# Reshaping a nanobody against a Thermithiobacillus UPF0149 family protein

The target is a UPF0149 family protein from Thermithiobacillus: MAGDTLEKLSPLLLQADALAGPAETHGLLSGLAAGRQLPPVQDWLALVIGDSAPEEHPALVKQLAGLLIQISKDLAGENALSFQLLLPPDSAPLQDRVAALSDWCRGFLMGLRLSAPGKLPDDAREILRDFEAITQAGYDPELSEEAQEADFTELEEFVRMGVTLIHTELHEKEVPPPGTH

The starting nanobody, numbered sequentially along its chain: DVQLVESGGGLVQPGGSLRLSCAASGRTFSDYAMGWFRQAPGKAREFVVAINSGGGTKDAVSLEGRFTISRDNAKNTVYLQINSLRPEDTAVYYCASSRATLLLLLVRQELYDYWGQGTLVTVSS

In silico complex, binder last:
């Protein structure tokens, strides 16, 4: 569950003085899982903990590895609703949730760059342009709170669906034509 | 890398109509979303209407559907049709382009990378 994951991950990141918070970390792991190839652990771990030594944070490393495995399972479609973004709860201030979604998308873009180098399919590139736009957009105090709540809900679902679609496209194998009679 | 030039502004009477044009040059026009913004004297620039690369549109609810956007990819041109003009529509109108495709993002002016110089519309009796 997202709450349980947040409660386990947050203190481990704080203890390691990590560069990334929980949302960005989960986004990074999701980008790694969505691509075709997983880089060596030292390459992506530095994006989470910076120059800290991994051997000094074994509980964090174990938690990150477990999360990556769980995300990979969820994206493989074994449960239609299993993949969820790790974001603050709905009770948190909207500004904090918006910032976390931006962080999440930033992490995802970094992870996917490592796991899917080279040219991406057109549909995936279009989705990623909107992820980039989300990293640039923030809470706007001049806009209605109610409108921004509705927009946030739609953006969260767009991101969740977009990750699933990118994963499918990058892991899709050629399928014989249906109904060859 | 994209250059945008608005035209069609001018003086009109209340209740009239006006069509603005925005000619784009540079990179592939059809990949961009396009938006119209306006800035009345002494006010912040505000969103009017946008059209994404797939042709979906979104307008500002406060403008009551009086503003319609369309695009002609063959001519690299986007249009703004303004109907039932009111004195409060007096503003400089700007055309802008964005790589974003989601309509809900296109209301946000910070997501537009390229902007025209604007064309003045004056509505007076």
């Amino acid at each position: 569950m997202a709450g349980d994951t947040l409660e386990k991950l947050s203190p481990l990141l704080l203890q390691a003085d990590a560069l990334a918070g929980p949302a960005e970390t989960h986004g990074l792991l999701s980008g790694l899982a969505a691509g075709r190839q997983l880089p060596p652990v030292q390459d992506w771990l530095a994006l989470v903990i910076g120059d800290s030594a991994p051997e000094e944070h074994p509980a964090l490393v174990k938690q990150l590895a477990g999360l990556l495995i769980q995300i990979s399972k969820d994206l493989a479609g074994e449960n239609a609703l299993s993949f969820q973004l790790l974001l603050p709860p709905d009770s948190a201030p909207l500004q904090d949730r918006v910032a976390a979604l931006s962080d999440w998308c930033r992490g995802f873009l970094m992870g996917l760059r490592l796991s899917a180098p080279g040219k991406l399919p057109d549909d995936a590139r279009e989705i990623l342009r909107d992820f980039e736009a989300i990293t640039q957009a923030g809470y706007d105090p001049e806009l209605s709170e109610e409108a921004q709540e509705a927009d946030f809900t739609e953006l969260e679902e767009f991101v969740r669906m977009g990750v699933t679609l990118i994963h499918t496209e990058l892991h899709e194998k050629e399928v014989p034509p249906p109904g060859t009679h | 890398d994209v250059q945008l030039v608005e035209s069609g502004g001018g003086l009109v009477q209340p209740g009239g109509s006006l069509r603005l044009s925005c000619a784009a040059s540079g990179r592939t026009f059809s990949d961009y979303a396009m938006g119209w913004f306006r800035q009345a004297p002494g006010k912040a620039r505000e969103f009017v209407v946008a059209i994404n690369s797939g042709g979906g549109t979104k307008d500002a609810v406060s403008l009551e559907g009086r503003f319609t956007i369309s695009r002609d990819n063959a001519k690299n041109t986007v249009y703004l049709q303004i109907n039932s003009l009111r004195p409060e529509d007096t503003a400089v109108y700007y055309c802008a382009s964005s790589r974003a495709t989601l309509l809900l993002l296109l209301v946000r002016q910070e997501l537009y990378d390229y902007w025209g110089q604007g064309t003045l519309v004056t509505v007076s009796s």

All structures and binding effects here are computed estimates that experiments would have to confirm.

## CDR3 between the target's helices and the Gly138 loop

The nanobody with Leu102Gly + Leu105Tyr + Arg108Glu is predicted to bind far worse than its parent, the best design so far, which here is the starting sequence. In the parent's CDR3 loop, Leu102 rests on target Asp130 and Phe158, Leu105 sits among Asp130, Ile134 and Leu155, and Arg108 hydrogen-bonds to the backbone of Gly138. The mutant cannot be placed reliably on the target, so we cannot say which of these contacts fails.

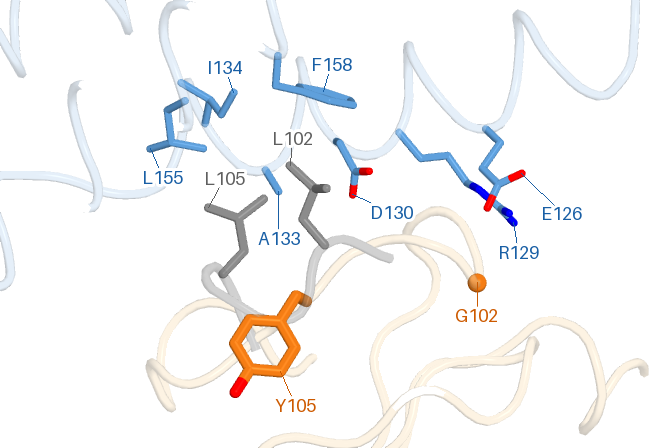
Leu105Tyr and Leu102Gly laid onto the parent's pose, with old side chains gray, new ones orange, and target residues including Asp130, Ile134 and Phe158 blue. In every panel, a dashed line is a polar contact in that particular model; some don't hold up in repeat predictions, and the text doesn't count them.

Given Leu102Trp + Arg108Glu + Glu110Ser, we would expect greatly diminished binding. Again there is no trustworthy pose. Binder Glu110 only grazes target residues 136 to 138, so the likelier culprits are the bulky indole at 102 and the glutamate at 108, which cannot donate arginine's hydrogen bond.

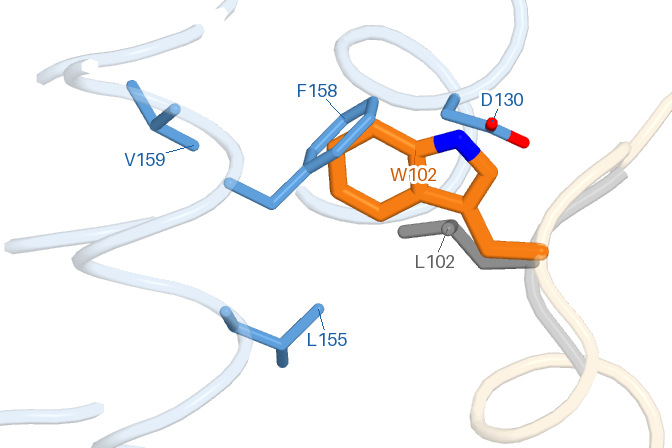
Leu102Trp laid onto the parent's pose, beside target Asp130, Leu155 and Phe158.

Following Arg108Thr + Glu110His, the complex is predicted to be much less stable. The leucines are untouched this time, yet no convincing arrangement emerges. That suggests this end of CDR3 matters in its own right, perhaps because threonine is too short to reach target Gly138.

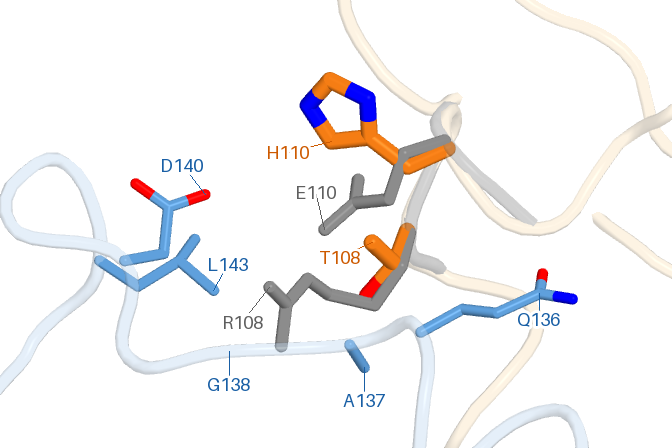
Arg108Thr and Glu110His laid onto the parent's pose, near target Ala137, Gly138 and Asp140.

## The helical face around Asp130, Ala133 and Leu155

Thr101Ser + Leu111Val, compared with the parent, is predicted to enhance affinity. Binder Ser101 keeps threonine's backbone and side-chain hydrogen bonds to target Asp130 while giving up the packing against Glu126. Binder Val111 still touches target Ala133 but withdraws from Gln136 and Ala137, and binder Arg108 now lies against Ala137. Trimming these side chains may let the loop settle better, though neither swap can be credited alone. This mutant becomes the parent.

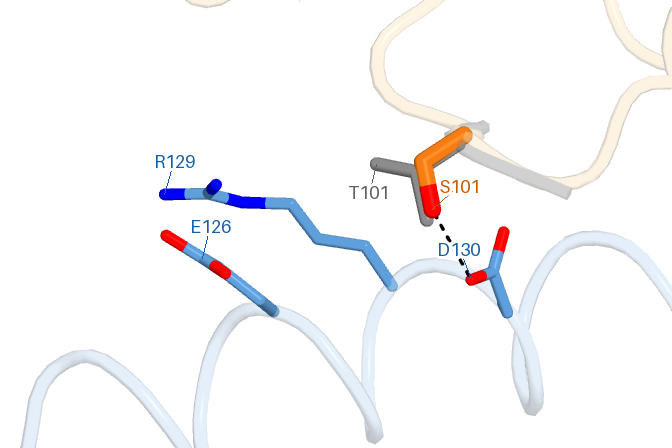
Thr101Ser with target Glu126, Arg129 and Asp130.

The computed effect of Arg108Lys + Val111Phe on affinity is strongly detrimental. The mutant has no dependable pose, although 108 stays positive. Lysine may be a poor substitute for the flat guanidinium at target Ala137 and Gly138, or phenylalanine may crowd target Ala133.

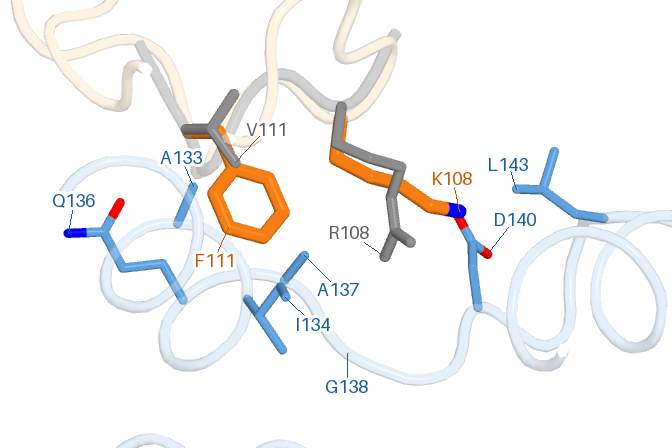
Arg108Lys and Val111Phe laid onto the parent's pose, near target Ala133, Ala137 and Gly138.

If Leu102Arg + Leu103Pro + Leu104Ala is tested, it should come out ahead of the parent. Binder Arg102 keeps the backbone bond to target Asp130 and the packing on Asp130 and Phe158, and also reaches Leu155. No salt bridge appears, so its long aliphatic stem may be doing a leucine's job, with a charge that suits the acidic surroundings.

Binder Ala104 adds target Asp151 to its contacts with Glu154 and Leu155. Pro103 just brushes Glu154, where leucine made no lasting contact, and may stiffen the loop. Elsewhere, binder Leu105 gains target Ala133, while binder Glu110 comes close to the similarly charged target Asp140. All three swaps are carried forward in the new parent.

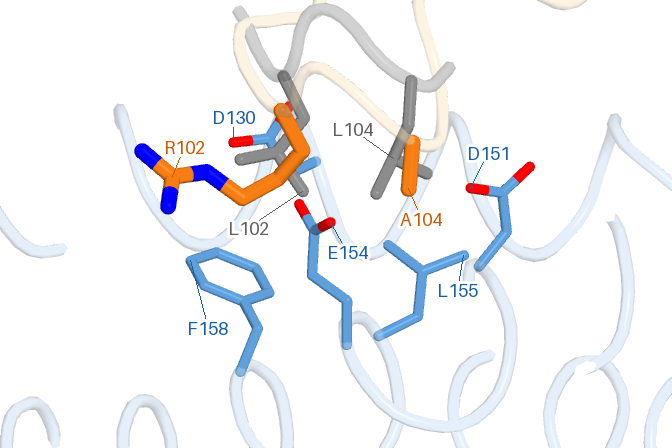
Leu102Arg and Leu104Ala with target Asp130, Asp151, Glu154, Leu155 and Phe158.

## The patch at Ile134 and Leu155

The binder with Ser101Lys + Arg102Leu + Leu105Thr is predicted to fall far short of the parent. Its placement is too uncertain to read contacts from. Leucine at 102 was accommodated earlier, so suspicion falls on losing serine's hydroxyl at target Asp130, or on putting a small polar threonine against target Ile134 and Leu155.

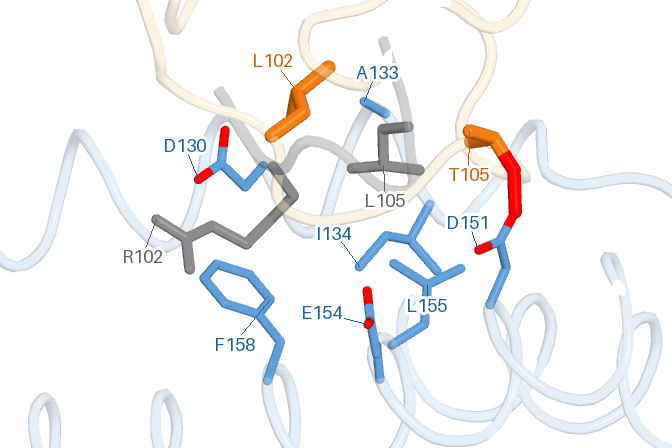
Leu105Thr and Arg102Leu among target Asp130, Ile134, Leu155 and Phe158.

With Ala100Arg + Pro103Asn + Leu105Phe, binding is expected to be much diminished. No reliable complex comes out. In the parent, Ala100 skims target Asp130 and Ala133, so arginine may lack room there. An aromatic ring may also overfill Leu105's site, and asparagine removes proline's backbone restraint.

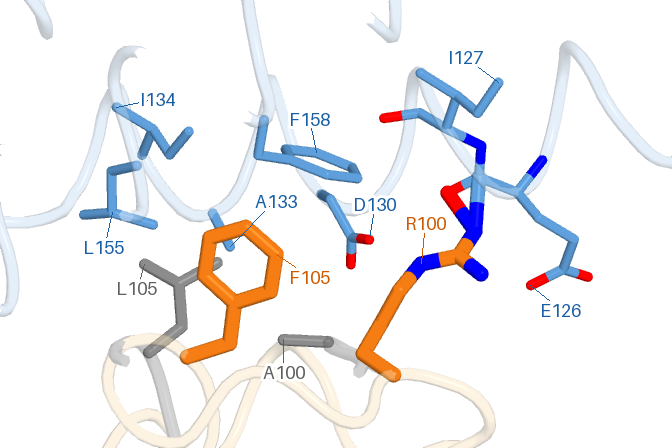
Leu105Phe and Ala100Arg near target Asp130, Ala133, Ile134 and Leu155.

After Leu105Tyr + Val111Thr, the modelled complex is far less stable. It also lacks a well-defined geometry. Threonine is about valine's size, so the larger disturbance is probably tyrosine, which brings a ring and a hydroxyl to the nonpolar side chains of target Ala133, Ile134 and Leu155. Added polarity at 111 could contribute too.

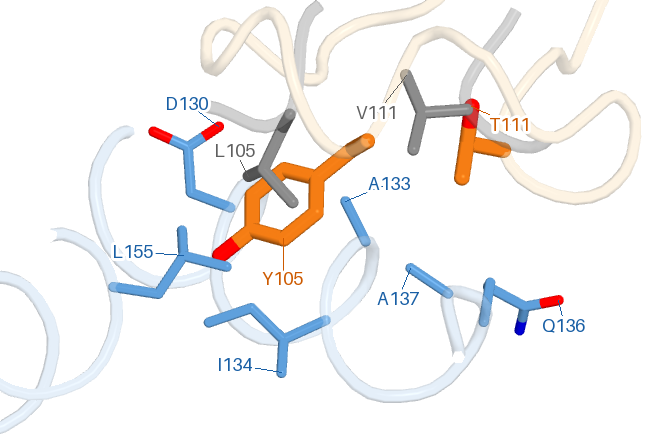
Leu105Tyr and Val111Thr with target Ala133, Ile134, Ala137 and Leu155.

Leu105Met + Val107Thr + Arg108Ile is predicted to reduce affinity sharply relative to the parent. The mutant finds no secure placement. Methionine is a fairly gentle replacement, and binder Val107 hardly meets target Asp151. The parent's Arg108, however, lies along target Ala137 and Leu143 while bonding to Gly138, and an isoleucine side chain cannot supply that bond.

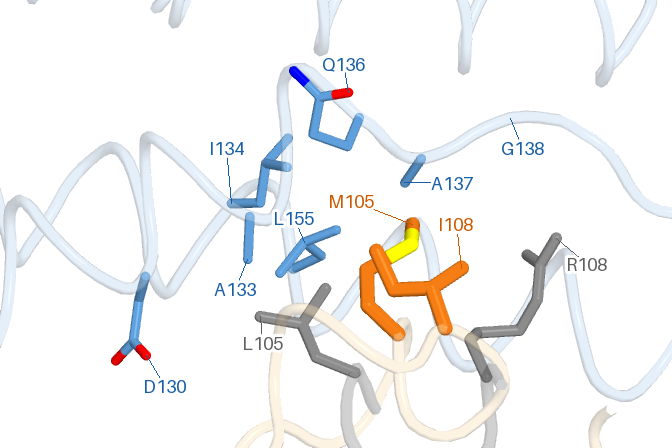
Leu105Met and Arg108Ile near target Ile134, Ala137, Gly138 and Leu155.

## Asp130 and the charged rim

The expected effect of Ser101Asp + Glu110Asp on affinity is severely detrimental. Binder Asp101 keeps the backbone bond to target Asp130 but loses the side-chain bond, and sets one carboxylate beside another. Binder Asp110 no longer sits close to target Asp140, but packing thins across the loop: Arg102, Leu105 and Arg108 let go of target Leu155, Ala133 and Leu143, respectively. Those losses seem to outweigh any relief of repulsion.

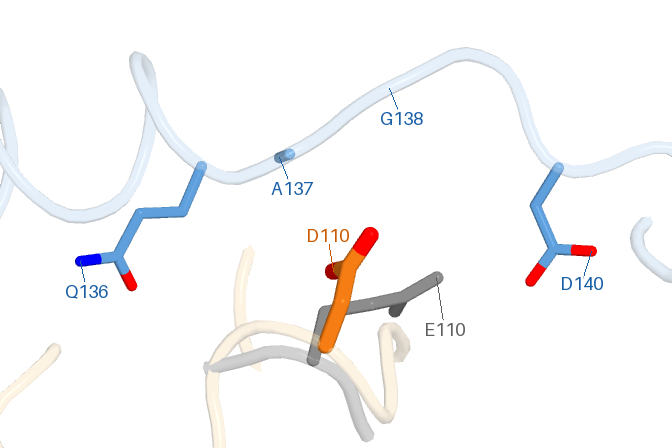
Glu110Asp with target Gln136, Ala137, Gly138 and Asp140.

Put to the test, Gly56Arg + Arg102Ser should finish behind the parent. Position 56, in CDR2, has no persistent target contact before or after. Binder Ser102 keeps the backbone bond to target Asp130 and adds a side-chain bond, but gives up the packing on Asp130, Leu155 and Phe158. That packing appears to be worth more than the new hydrogen bond.

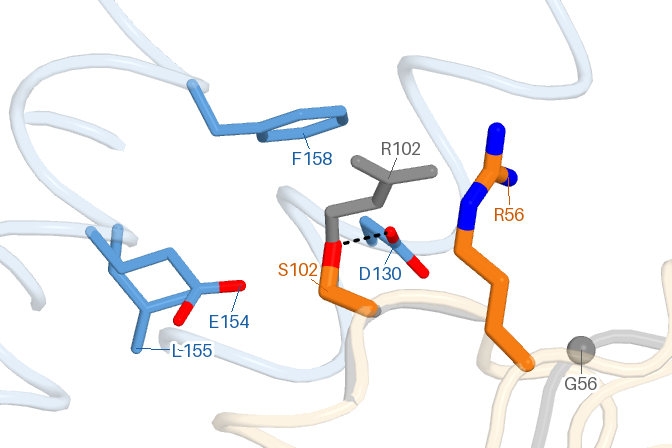
Arg102Ser and Gly56Arg, with target Asp130, Glu154, Leu155 and Phe158.

The nanobody carrying Arg99Gln + Ser101Asp + Glu110Gln is predicted to underperform the parent. The glutamines remove like-charge pairings, with Gln99 resting on target Arg129 and Gln110 lightly touching Gln136 and Ala137. But Asp101 again lacks the side-chain bond to target Asp130, and binder Arg102 again leaves target Leu155. The setback is smaller than with the previous Asp101 mutant, so a neutral rim may compensate in part.

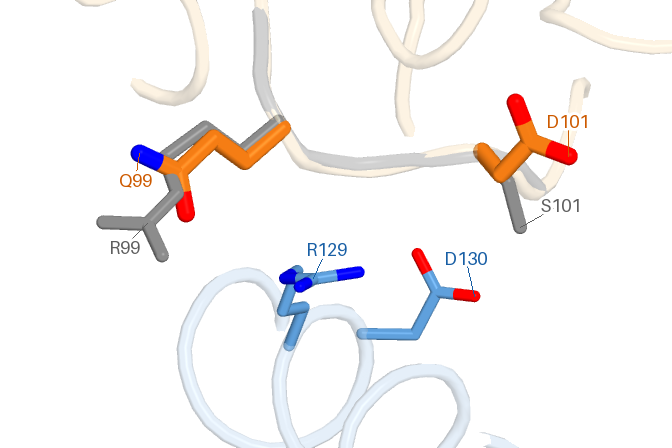
Ser101Asp and Arg99Gln beside target Arg129 and Asp130.

Given Ser101Arg + Arg102Leu + Arg108Lys, the prediction is for much weaker binding. This is despite salt bridges from binder Arg101 to target Glu126 and Asp130. Leu102 loses both the backbone bond to Asp130 and the contact with target Leu155, while Lys108 holds target Ala137 and Gly138 but misses Leu143. The new charge pairs apparently cannot repay those losses.

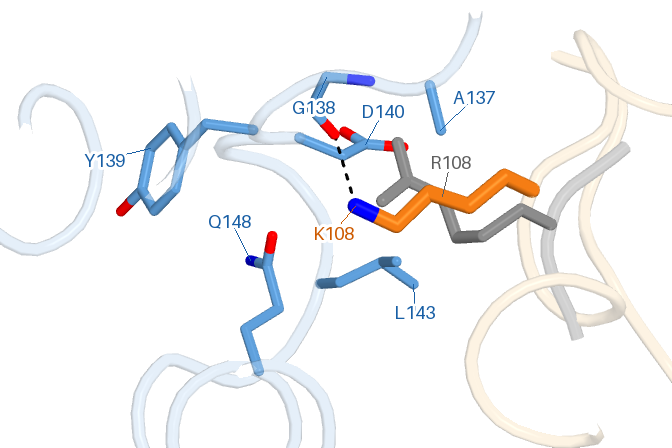
Arg108Lys near target Ala137, Gly138, Asp140 and Leu143.

Following Ala100Tyr + Ser101Glu, the computed stability of the complex drops steeply. Binder Tyr100 gains packing on target Arg129 and Ala133, but Glu101 holds Asp130 only by a backbone bond. Binder Arg102 loses its own backbone bond to Asp130, and Arg108 leaves target Leu143. The added bulk, the acid or both may be shifting the loop.

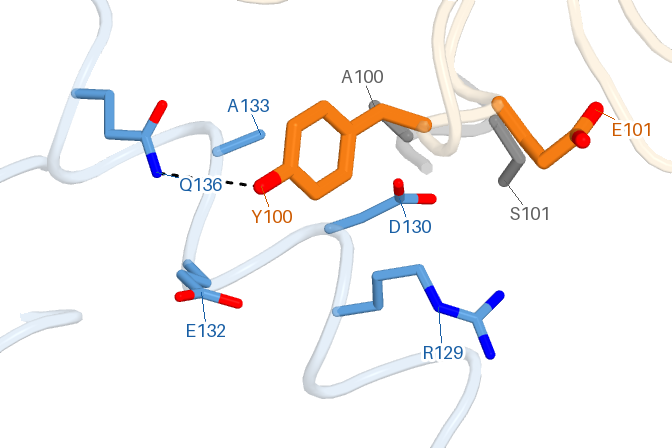
Ala100Tyr and Ser101Glu with target Arg129, Asp130 and Ala133.

## From Gln136 to Leu155

Against the parent, Arg99Pro + Arg102Ser + Glu110Ser is predicted to cut affinity heavily. Binder Ser110 bonds to the backbone of target Gln136, and Arg108 trades its packing on target Ala137 for a salt bridge with Asp151. Pro99 scarcely reaches target Arg129, and Ser102 retains only the backbone bond to Asp130. Once more, polar gains seem not to replace the packing on target Leu155 and Phe158, and proline may also distort the base of CDR3.

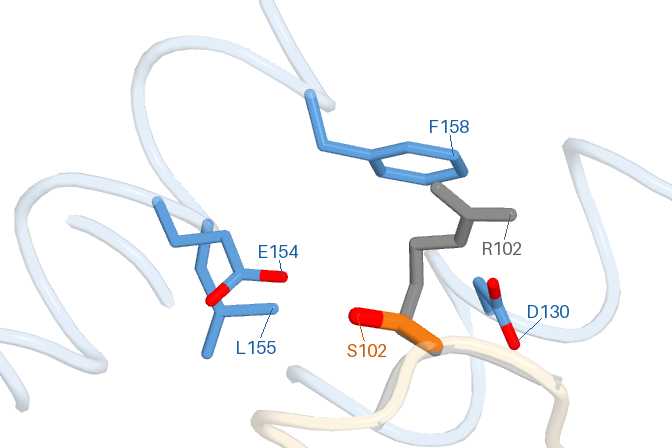
Arg102Ser with target Asp130, Glu154, Leu155 and Phe158.

For Leu105Asn + Arg108Tyr + Glu110Tyr, the predicted effect on affinity is very unfavorable. There is no credible pose to inspect. Asparagine is probably too polar for target Ile134 and Leu155, and the tyrosines may fit poorly along the target's Gly138 loop.

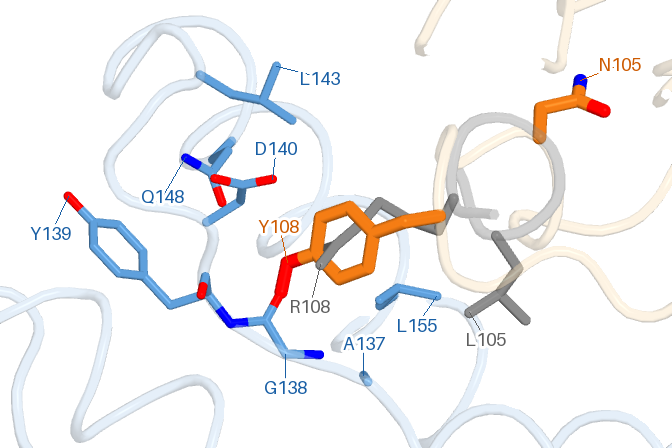
Arg108Tyr and Leu105Asn near target Ala137, Gly138, Leu143 and Leu155.

## The interface as a whole

The best design carries Thr101Ser + Leu102Arg + Leu103Pro + Leu104Ala + Leu111Val. It is predicted to bind far better than the starting nanobody, and its interface is modelled with confidence.

Its sequence: DVQLVESGGGLVQPGGSLRLSCAASGRTFSDYAMGWFRQAPGKAREFVVAINSGGGTKDAVSLEGRFTISRDNAKNTVYLQINSLRPEDTAVYYCASSRASRPALLVRQEVYDYWGQGTLVTVSS

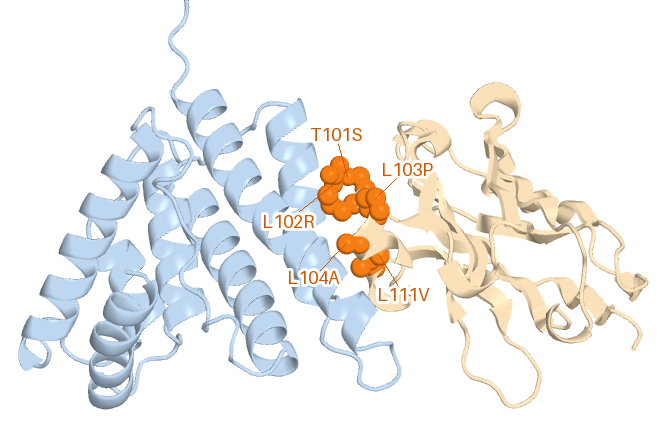
The whole final complex, with the target pale blue, the binder pale orange, and side chains that differ from the start as orange spheres.

The predictions favor a CDR3 that hydrogen-bonds to target Asp130 while covering the nonpolar surface at Ala133, Ile134, Leu155 and Phe158. On the binder, that means a small hydroxyl side chain at 101, a long one that can pack at 102, leucine at 105, and arginine at 108 to reach the target's Gly138 backbone. Compact residues suit 103, 104 and 111.

They disfavor charge at 101, serine at 102, bulk at 100, and every replacement tried for Leu105 or Arg108, although each of these came with other swaps and none is isolated. Above all, they favor keeping the central packing and hydrogen bonds intact over trading them for new salt bridges or less repulsion at the rim.